Mutating a nanobody against a putative pre-16S rRNA nuclease

The target is a putative pre-16S rRNA nuclease from a Clostridiales bacterium, possibly just one domain of the protein. The site is mostly helical, with some strand and loop at its edges. The binder is a nanobody, whose variable loops are called CDR1, CDR2 and CDR3.

Target sequence: MQYFRKMGIDYGKARMGVAFSDLSCTIASADHIYKTQTEEKDLQYFKSLIAQKSVNLVVFGLPLNADGTVCEMTEVVQSFANKLKDFANVEVAFQDERYTSFEAEEYLKEAGIKWEKRKELLDKVSAQIILQNYLDEHPKQ

Starting nanobody: QVQLVESGGGLVQVGGSLRLSCVVSGSRSPIIGMGWYRQAPGKRREMVADIILEDLLIYAGSVKGRFTISRDNAKKTSYLQMNNVKPEDTGVYYCRLFLKRSYWGQGTQVTVSS

Residues are numbered sequentially along each chain, with no antibody numbering scheme. All structures and binding effects here are computed, not measured, and may be mistaken. Mutations are always in the nanobody, and each mutant is built from and compared with the running best, initially the starting design.

What happens on changing proline 30 to leucine in CDR1, aspartate 50 to methionine in CDR2 and serine 102 to tryptophan in CDR3? The predicted effect is strongly negative. Originally Pro30 rests on the target's Ile27, Asp50 hydrogen-bonds to its Tyr107, and Ser102 grazes that same tyrosine. The mutant cannot be placed reliably on the target, and the blame cannot be divided among its mutations.

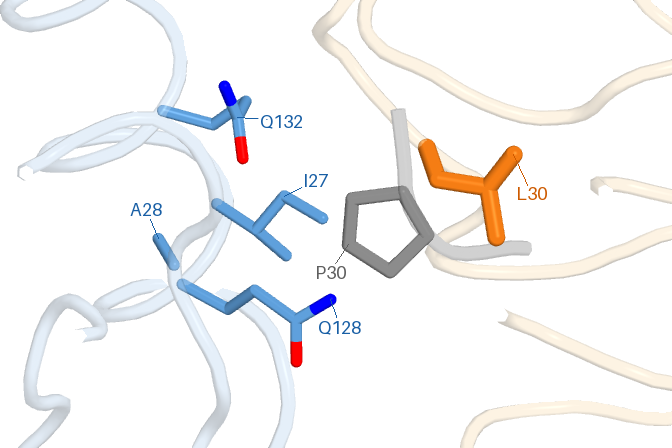
Proline 30 to leucine near the target's Ile27, Gln128 and Gln132, with the old side chain gray, the new one orange and target residues blue. In every panel, a dashed line is a polar contact in that particular model; a bond that most other predictions lack is treated as absent in the text.

How does aspartate 50 to tyrosine fare alone? It is predicted to impair binding severely. Again no dependable bound structure emerges. Asp50 both touches and hydrogen-bonds to the target's Tyr107, and a bulky ring probably cannot fit where that short polar group sits.

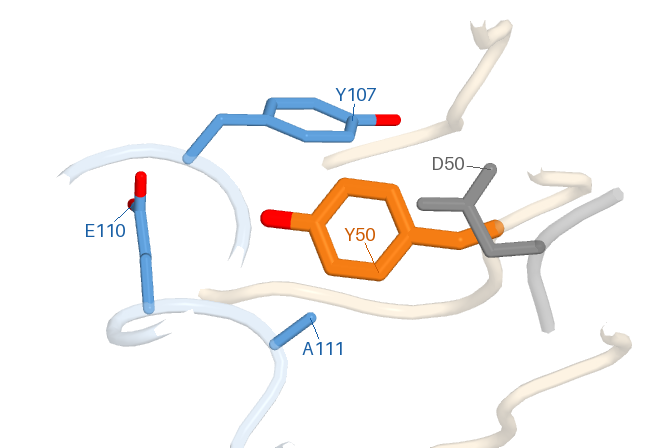
Aspartate 50 to tyrosine, with the target's Tyr107, Glu110 and Ala111.

What about serine 29 to asparagine in CDR1, with leucine 56 to tyrosine in CDR2? This mutant outperforms in silico and becomes the running best. Asn29, like the serine, makes only glancing contact. Leu56 lay against the target's Leu121, whereas Tyr56 also reaches its Ile113 and Lys117. A broad ring plausibly covers this patch more fully, though the two mutations are not tested separately.

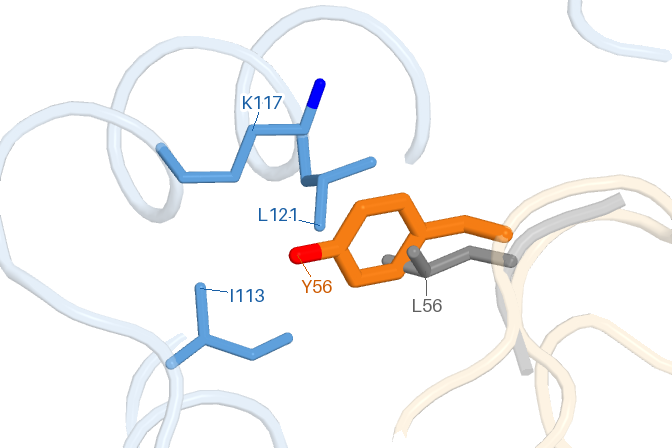
Leucine 56 to tyrosine, with the target's Ile113, Lys117 and Leu121.

Does serine 102 to isoleucine in CDR3 make a difference? It is predicted to be harmless but no real help, so it is not kept. Where the serine brushed the target's Tyr107, isoleucine settles against Tyr107 and Glu103 and forms a backbone hydrogen bond to the latter. Hydrogen bonds appear elsewhere too, so added contacts do not guarantee a better prediction.

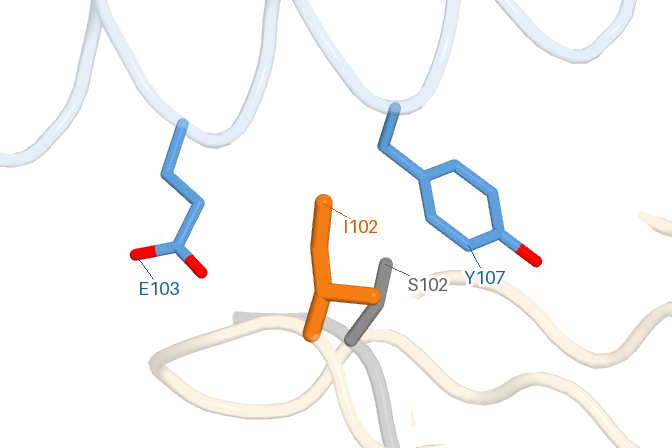
Serine 102 to isoleucine, with the target's Glu103 and Tyr107.

What comes of isoleucine 52 to leucine in CDR2? The mutant underperforms in silico. Both side chains meet the target's Tyr107 and Leu108, but leucine trades its Ile113 for Leu121. These isomers are similarly hydrophobic, which suggests that the position of the branch matters here.

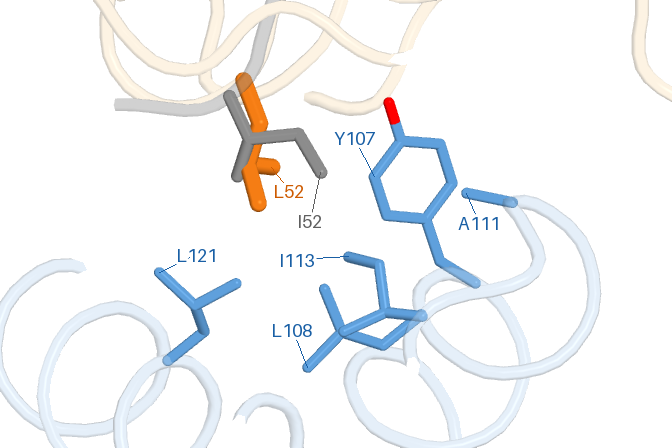
Isoleucine 52 to leucine, with the target's Tyr107, Leu108, Ile113 and Leu121.

And tyrosine 56 to leucine, together with phenylalanine 98 to valine in CDR3? The pair is predicted to be very harmful. Leu56 only skims the patch the tyrosine covered. Phe98 spanned the target's Glu103, Ala104 and Tyr107, while valine retains just Tyr107, and contacts with the target's Ile27, Ala111 and Asn133 disappear elsewhere. Either smaller side chain could be responsible.

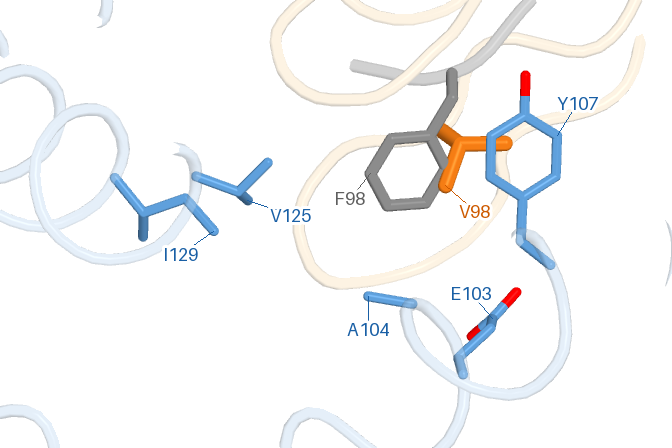
Phenylalanine 98 to valine, with the target's Glu103, Ala104 and Tyr107.

What does lysine 100 to serine do in CDR3? Its predicted effect is negative. In the running best, Lys100 hydrogen-bonds to the target's Asn133 and forms a salt bridge with its Asp136. Serine makes neither interaction here, presumably because it lacks the reach and the charge.

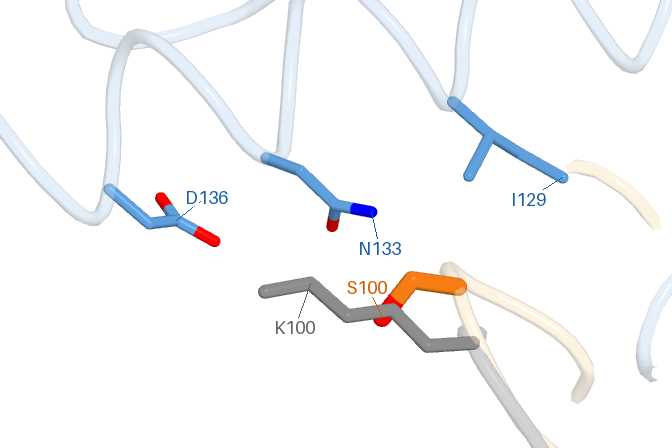
Lysine 100 to serine, with the target's Ile129, Asn133 and Asp136.

How does the model respond to leucine 53 to alanine in CDR2? The mutation is predicted to impair binding. Leu53 nestles among the target's Ala30, Lys124 and Val125, whereas alanine makes only faint contact. A new salt bridge from the nanobody's Asp55 to the target's Lys124 apparently does not repay the lost hydrophobic packing.

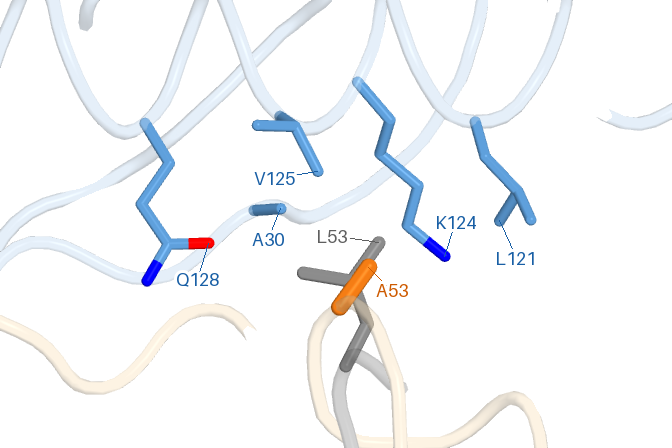
Leucine 53 to alanine, with the target's Ala30, Lys124 and Val125.

What if the mutations are isoleucine 58 to tyrosine in CDR2 and arginine 96 to aspartate in CDR3? The mutant underperforms badly in silico. Ile58 had leaned on the target's Ile113, and Arg96 had lain along its Tyr107 while pairing with Glu110. Now no trustworthy complex is found. An aspartate facing that glutamate should be repelled, but the larger ring at 58 may also contribute.

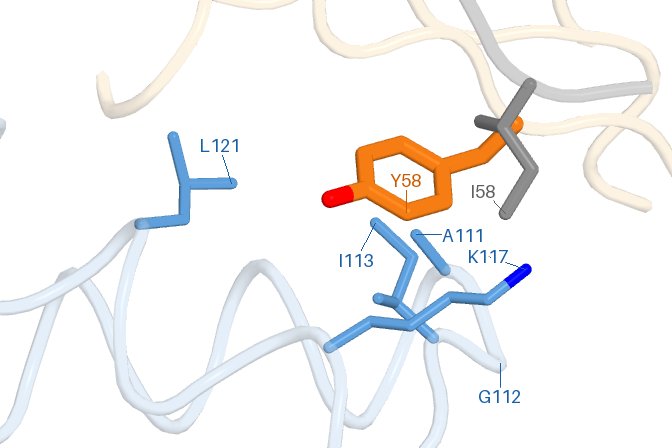
Isoleucine 58 to tyrosine, with the target's Ala111, Gly112 and Ile113.

What is the effect of phenylalanine 98 to isoleucine? It is predicted to be very harmful. Like valine, isoleucine keeps the target's Tyr107 but loses its Glu103 and Ala104. Both residues branch right next to the backbone, a shape that may fit this spot poorly.

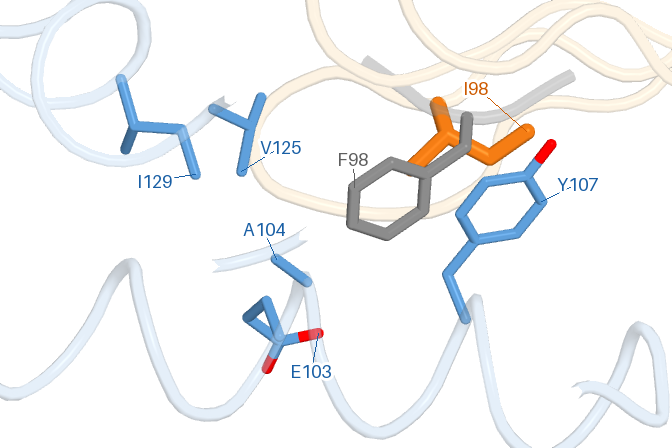
Phenylalanine 98 to isoleucine, with the target's Glu103, Ala104 and Tyr107.

How do isoleucine 51 to proline, leucine 53 to threonine and tyrosine 56 to tryptophan work together in CDR2? The predicted effect is negative. Trp56 touches the same target residues as the tyrosine, but Thr53 keeps only the target's Lys124, and Pro51 loses a faint contact with its Tyr107. The nanobody's Ile32 and Ile52 also shed hydrophobic contacts. Thinner packing at 53 or a backbone strained by proline could each be at fault.

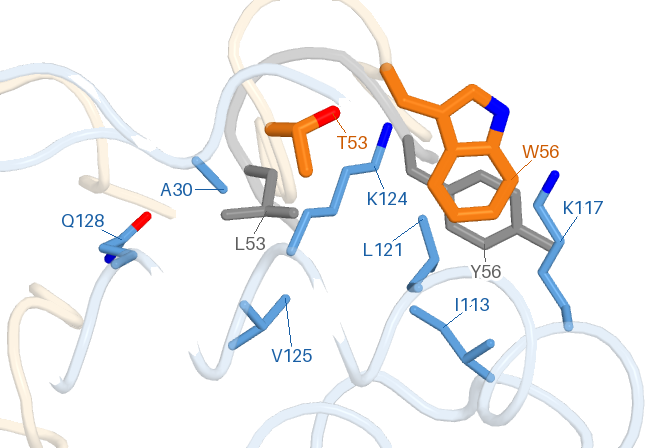
Tyrosine 56 to tryptophan and leucine 53 to threonine, with the target's Ile113, Lys117, Leu121, Lys124 and Val125.

Where does isoleucine 58 to arginine lead? Binding is predicted to be greatly impaired. Arginine gives up the packing against the target's Ile113 and hydrogen-bonds to the backbone of its Ala111 and Gly112. The whole nanobody shifts, and its framework residue Met47 leaves the target's Ala111. A long, charged side chain seems a poor substitute for a compact hydrophobic one here.

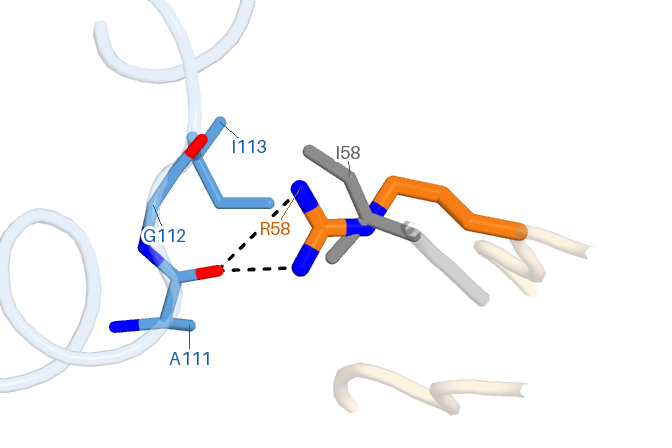
Isoleucine 58 to arginine, with the target's Ala111, Gly112 and Ile113.

What about arginine 96 to leucine combined with lysine 100 to serine? This mutant underperforms in silico. Leu96 stays against the target's Tyr107, and this time Ser100 hydrogen-bonds to its Asn133, but the salt bridges to Glu110 and Asp136 are gone. Because serine at 100 is unfavorable alone, the cost of changing Arg96 is unclear.

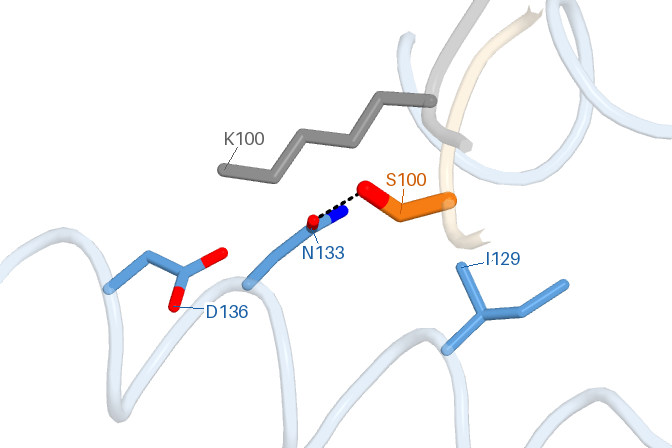
Lysine 100 to serine, with the target's Ile129, Asn133 and Asp136.

What follows from arginine 28 to phenylalanine in CDR1, leucine 53 to tryptophan and lysine 100 to arginine? Together they are predicted to be harmful. Phe28 loses a light touch on the target's Ile27, Trp53 keeps the leucine's partners, and Arg100 keeps the lysine's while adding the target's Ile129 and Gln132. However, the nanobody's Ile32, Ile52 and Tyr56 lose hydrophobic contacts. Added bulk may pry the surfaces apart, though no single mutation can be blamed.

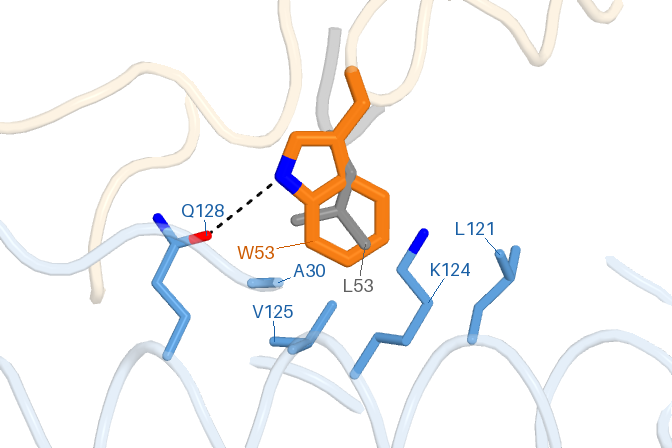
Leucine 53 to tryptophan, with the target's Ala30, Lys124 and Val125.

How does aspartate 50 to valine do alongside lysine 100 to histidine? The predicted effect is strongly negative. Val50 has no lasting contact with the target, so the hydrogen bond to its Tyr107 is lost, and His100 forfeits the bonds to its Asn133 and Asp136. Both losses may count, and the result fits the earlier signs that Asp50 is hard to replace.

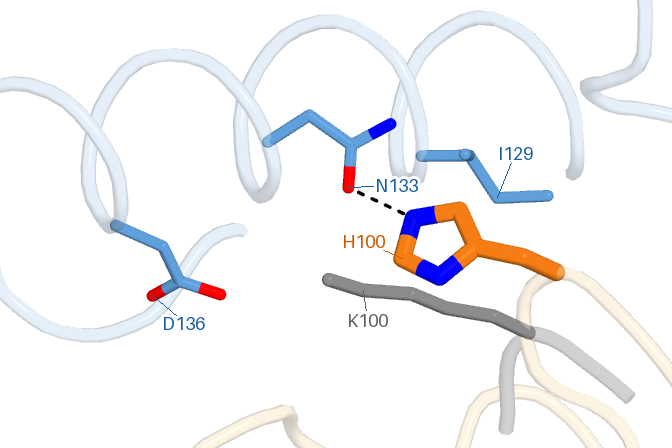
Lysine 100 to histidine, with the target's Ile129, Asn133 and Asp136.

What happens in CDR1 with proline 30 to glycine, isoleucine 32 to alanine and glycine 33 to alanine? The combination is predicted to be helpful and becomes the running best. Gly30 exchanges the proline's packing against the target's Ile27 and Gln132 for a backbone hydrogen bond to Gln132. Ala32 largely withdraws from the target's Val125 and Ile129, while Ala33 sets a methyl group against its Tyr107. Elsewhere, the nanobody's Ile52 gains the target's Leu121, and Lys100 loses its salt bridge. A slimmer, more flexible loop may seat better, but the credit belongs to the set.

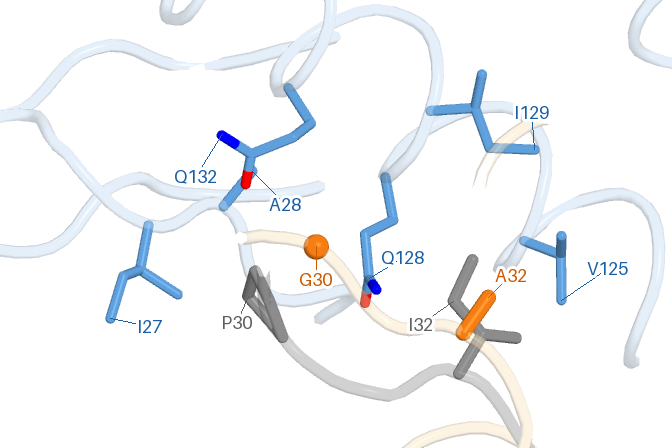
Proline 30 to glycine and isoleucine 32 to alanine, with the target's Ile27, Val125, Gln128, Ile129 and Gln132.

What results from isoleucine 52 to lysine, plus leucine 97 to tyrosine and serine 102 to leucine in CDR3? The mutant falls far behind in silico, with no reliable binding orientation. Leu97 and Ser102 were marginal to the interface, but Ile52 sat among the target's Tyr107, Leu108, Ile113 and Leu121. Burying a charge there is a likely cause, although it is not isolated.

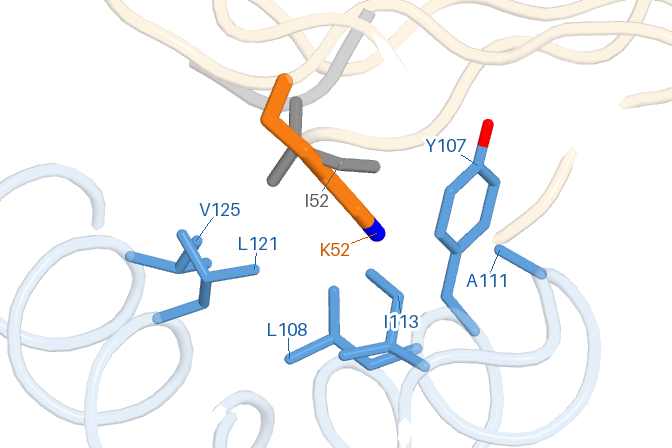
Isoleucine 52 to lysine, laid onto the earlier design's pose, with the target's Tyr107, Leu108, Ile113 and Leu121.

And phenylalanine 98 to leucine? It is predicted to improve binding and is kept. Leucine lets go of the target's Glu103 but holds its Ala104, Tyr107 and Ile129. The nanobody's Ala32 and Ser102 gain packing, while hydrogen bonds from Gly30 and Lys100 lapse. Leucine, like phenylalanine, branches farther from the backbone than valine or isoleucine, which may let it reach the target's Ala104. Those two were tried before CDR1 was slimmed, however, so the comparison is imperfect.

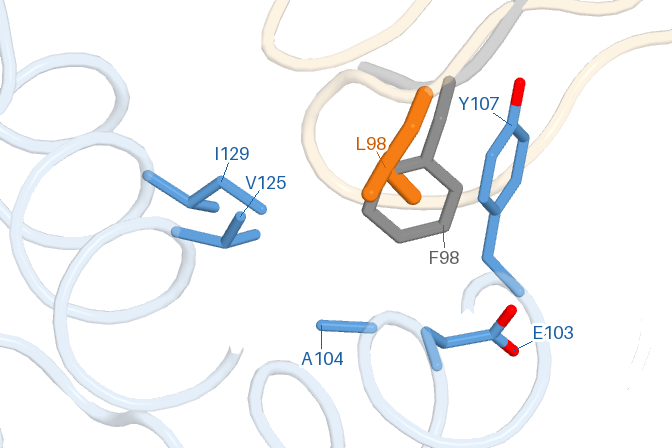
Phenylalanine 98 to leucine, with the target's Glu103, Ala104, Tyr107 and Ile129.

This mutant is the overall best. It carries Asn29, Gly30, Ala32, Ala33, Tyr56 and Leu98, forms a confidently modelled interface, and is predicted to bind far better than the starting design.

Final nanobody: QVQLVESGGGLVQVGGSLRLSCVVSGSRNGIAAMGWYRQAPGKRREMVADIILEDYLIYAGSVKGRFTISRDNAKKTSYLQMNNVKPEDTGVYYCRLLLKRSYWGQGTQVTVSS

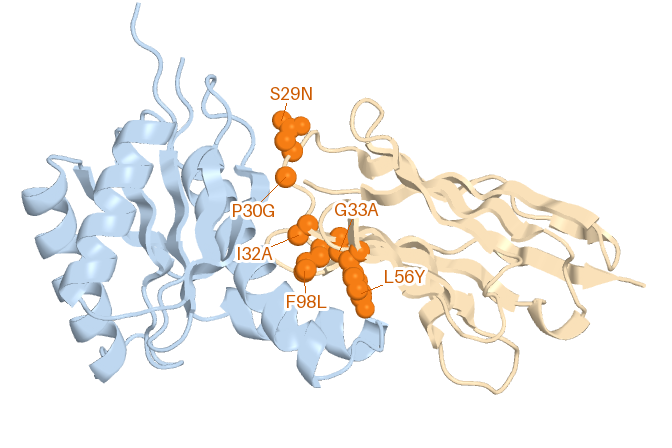
The final complex, with the target pale blue, the nanobody pale orange and side chains that differ from the start as orange spheres.

The predictions favor a binder that surrounds the target's Tyr107. On the nanobody, that means a hydrogen-bonding aspartate at 50, isoleucine at 52, leucine at 98, and probably arginine at 96, which also pairs with the target's Glu110. The neighboring surface, including the target's Ile113, Leu121 and Val125, is best served by leucine at 53, tyrosine at 56 and isoleucine at 58. A compact CDR1 is favored as a set, with Ala33 against the target's Tyr107. At the polar rim, lysine is preferred over serine at 100, although in the final model it is the nanobody's Arg28 that bonds to the target's Asn133 and Asp136.

The predictions argue against replacing Asp50, putting valine or isoleucine at 98, shrinking Leu53, and placing charges at 58 or, less certainly, 52. Throughout, they reward a well-fitting side chain more reliably than extra bulk or extra contacts.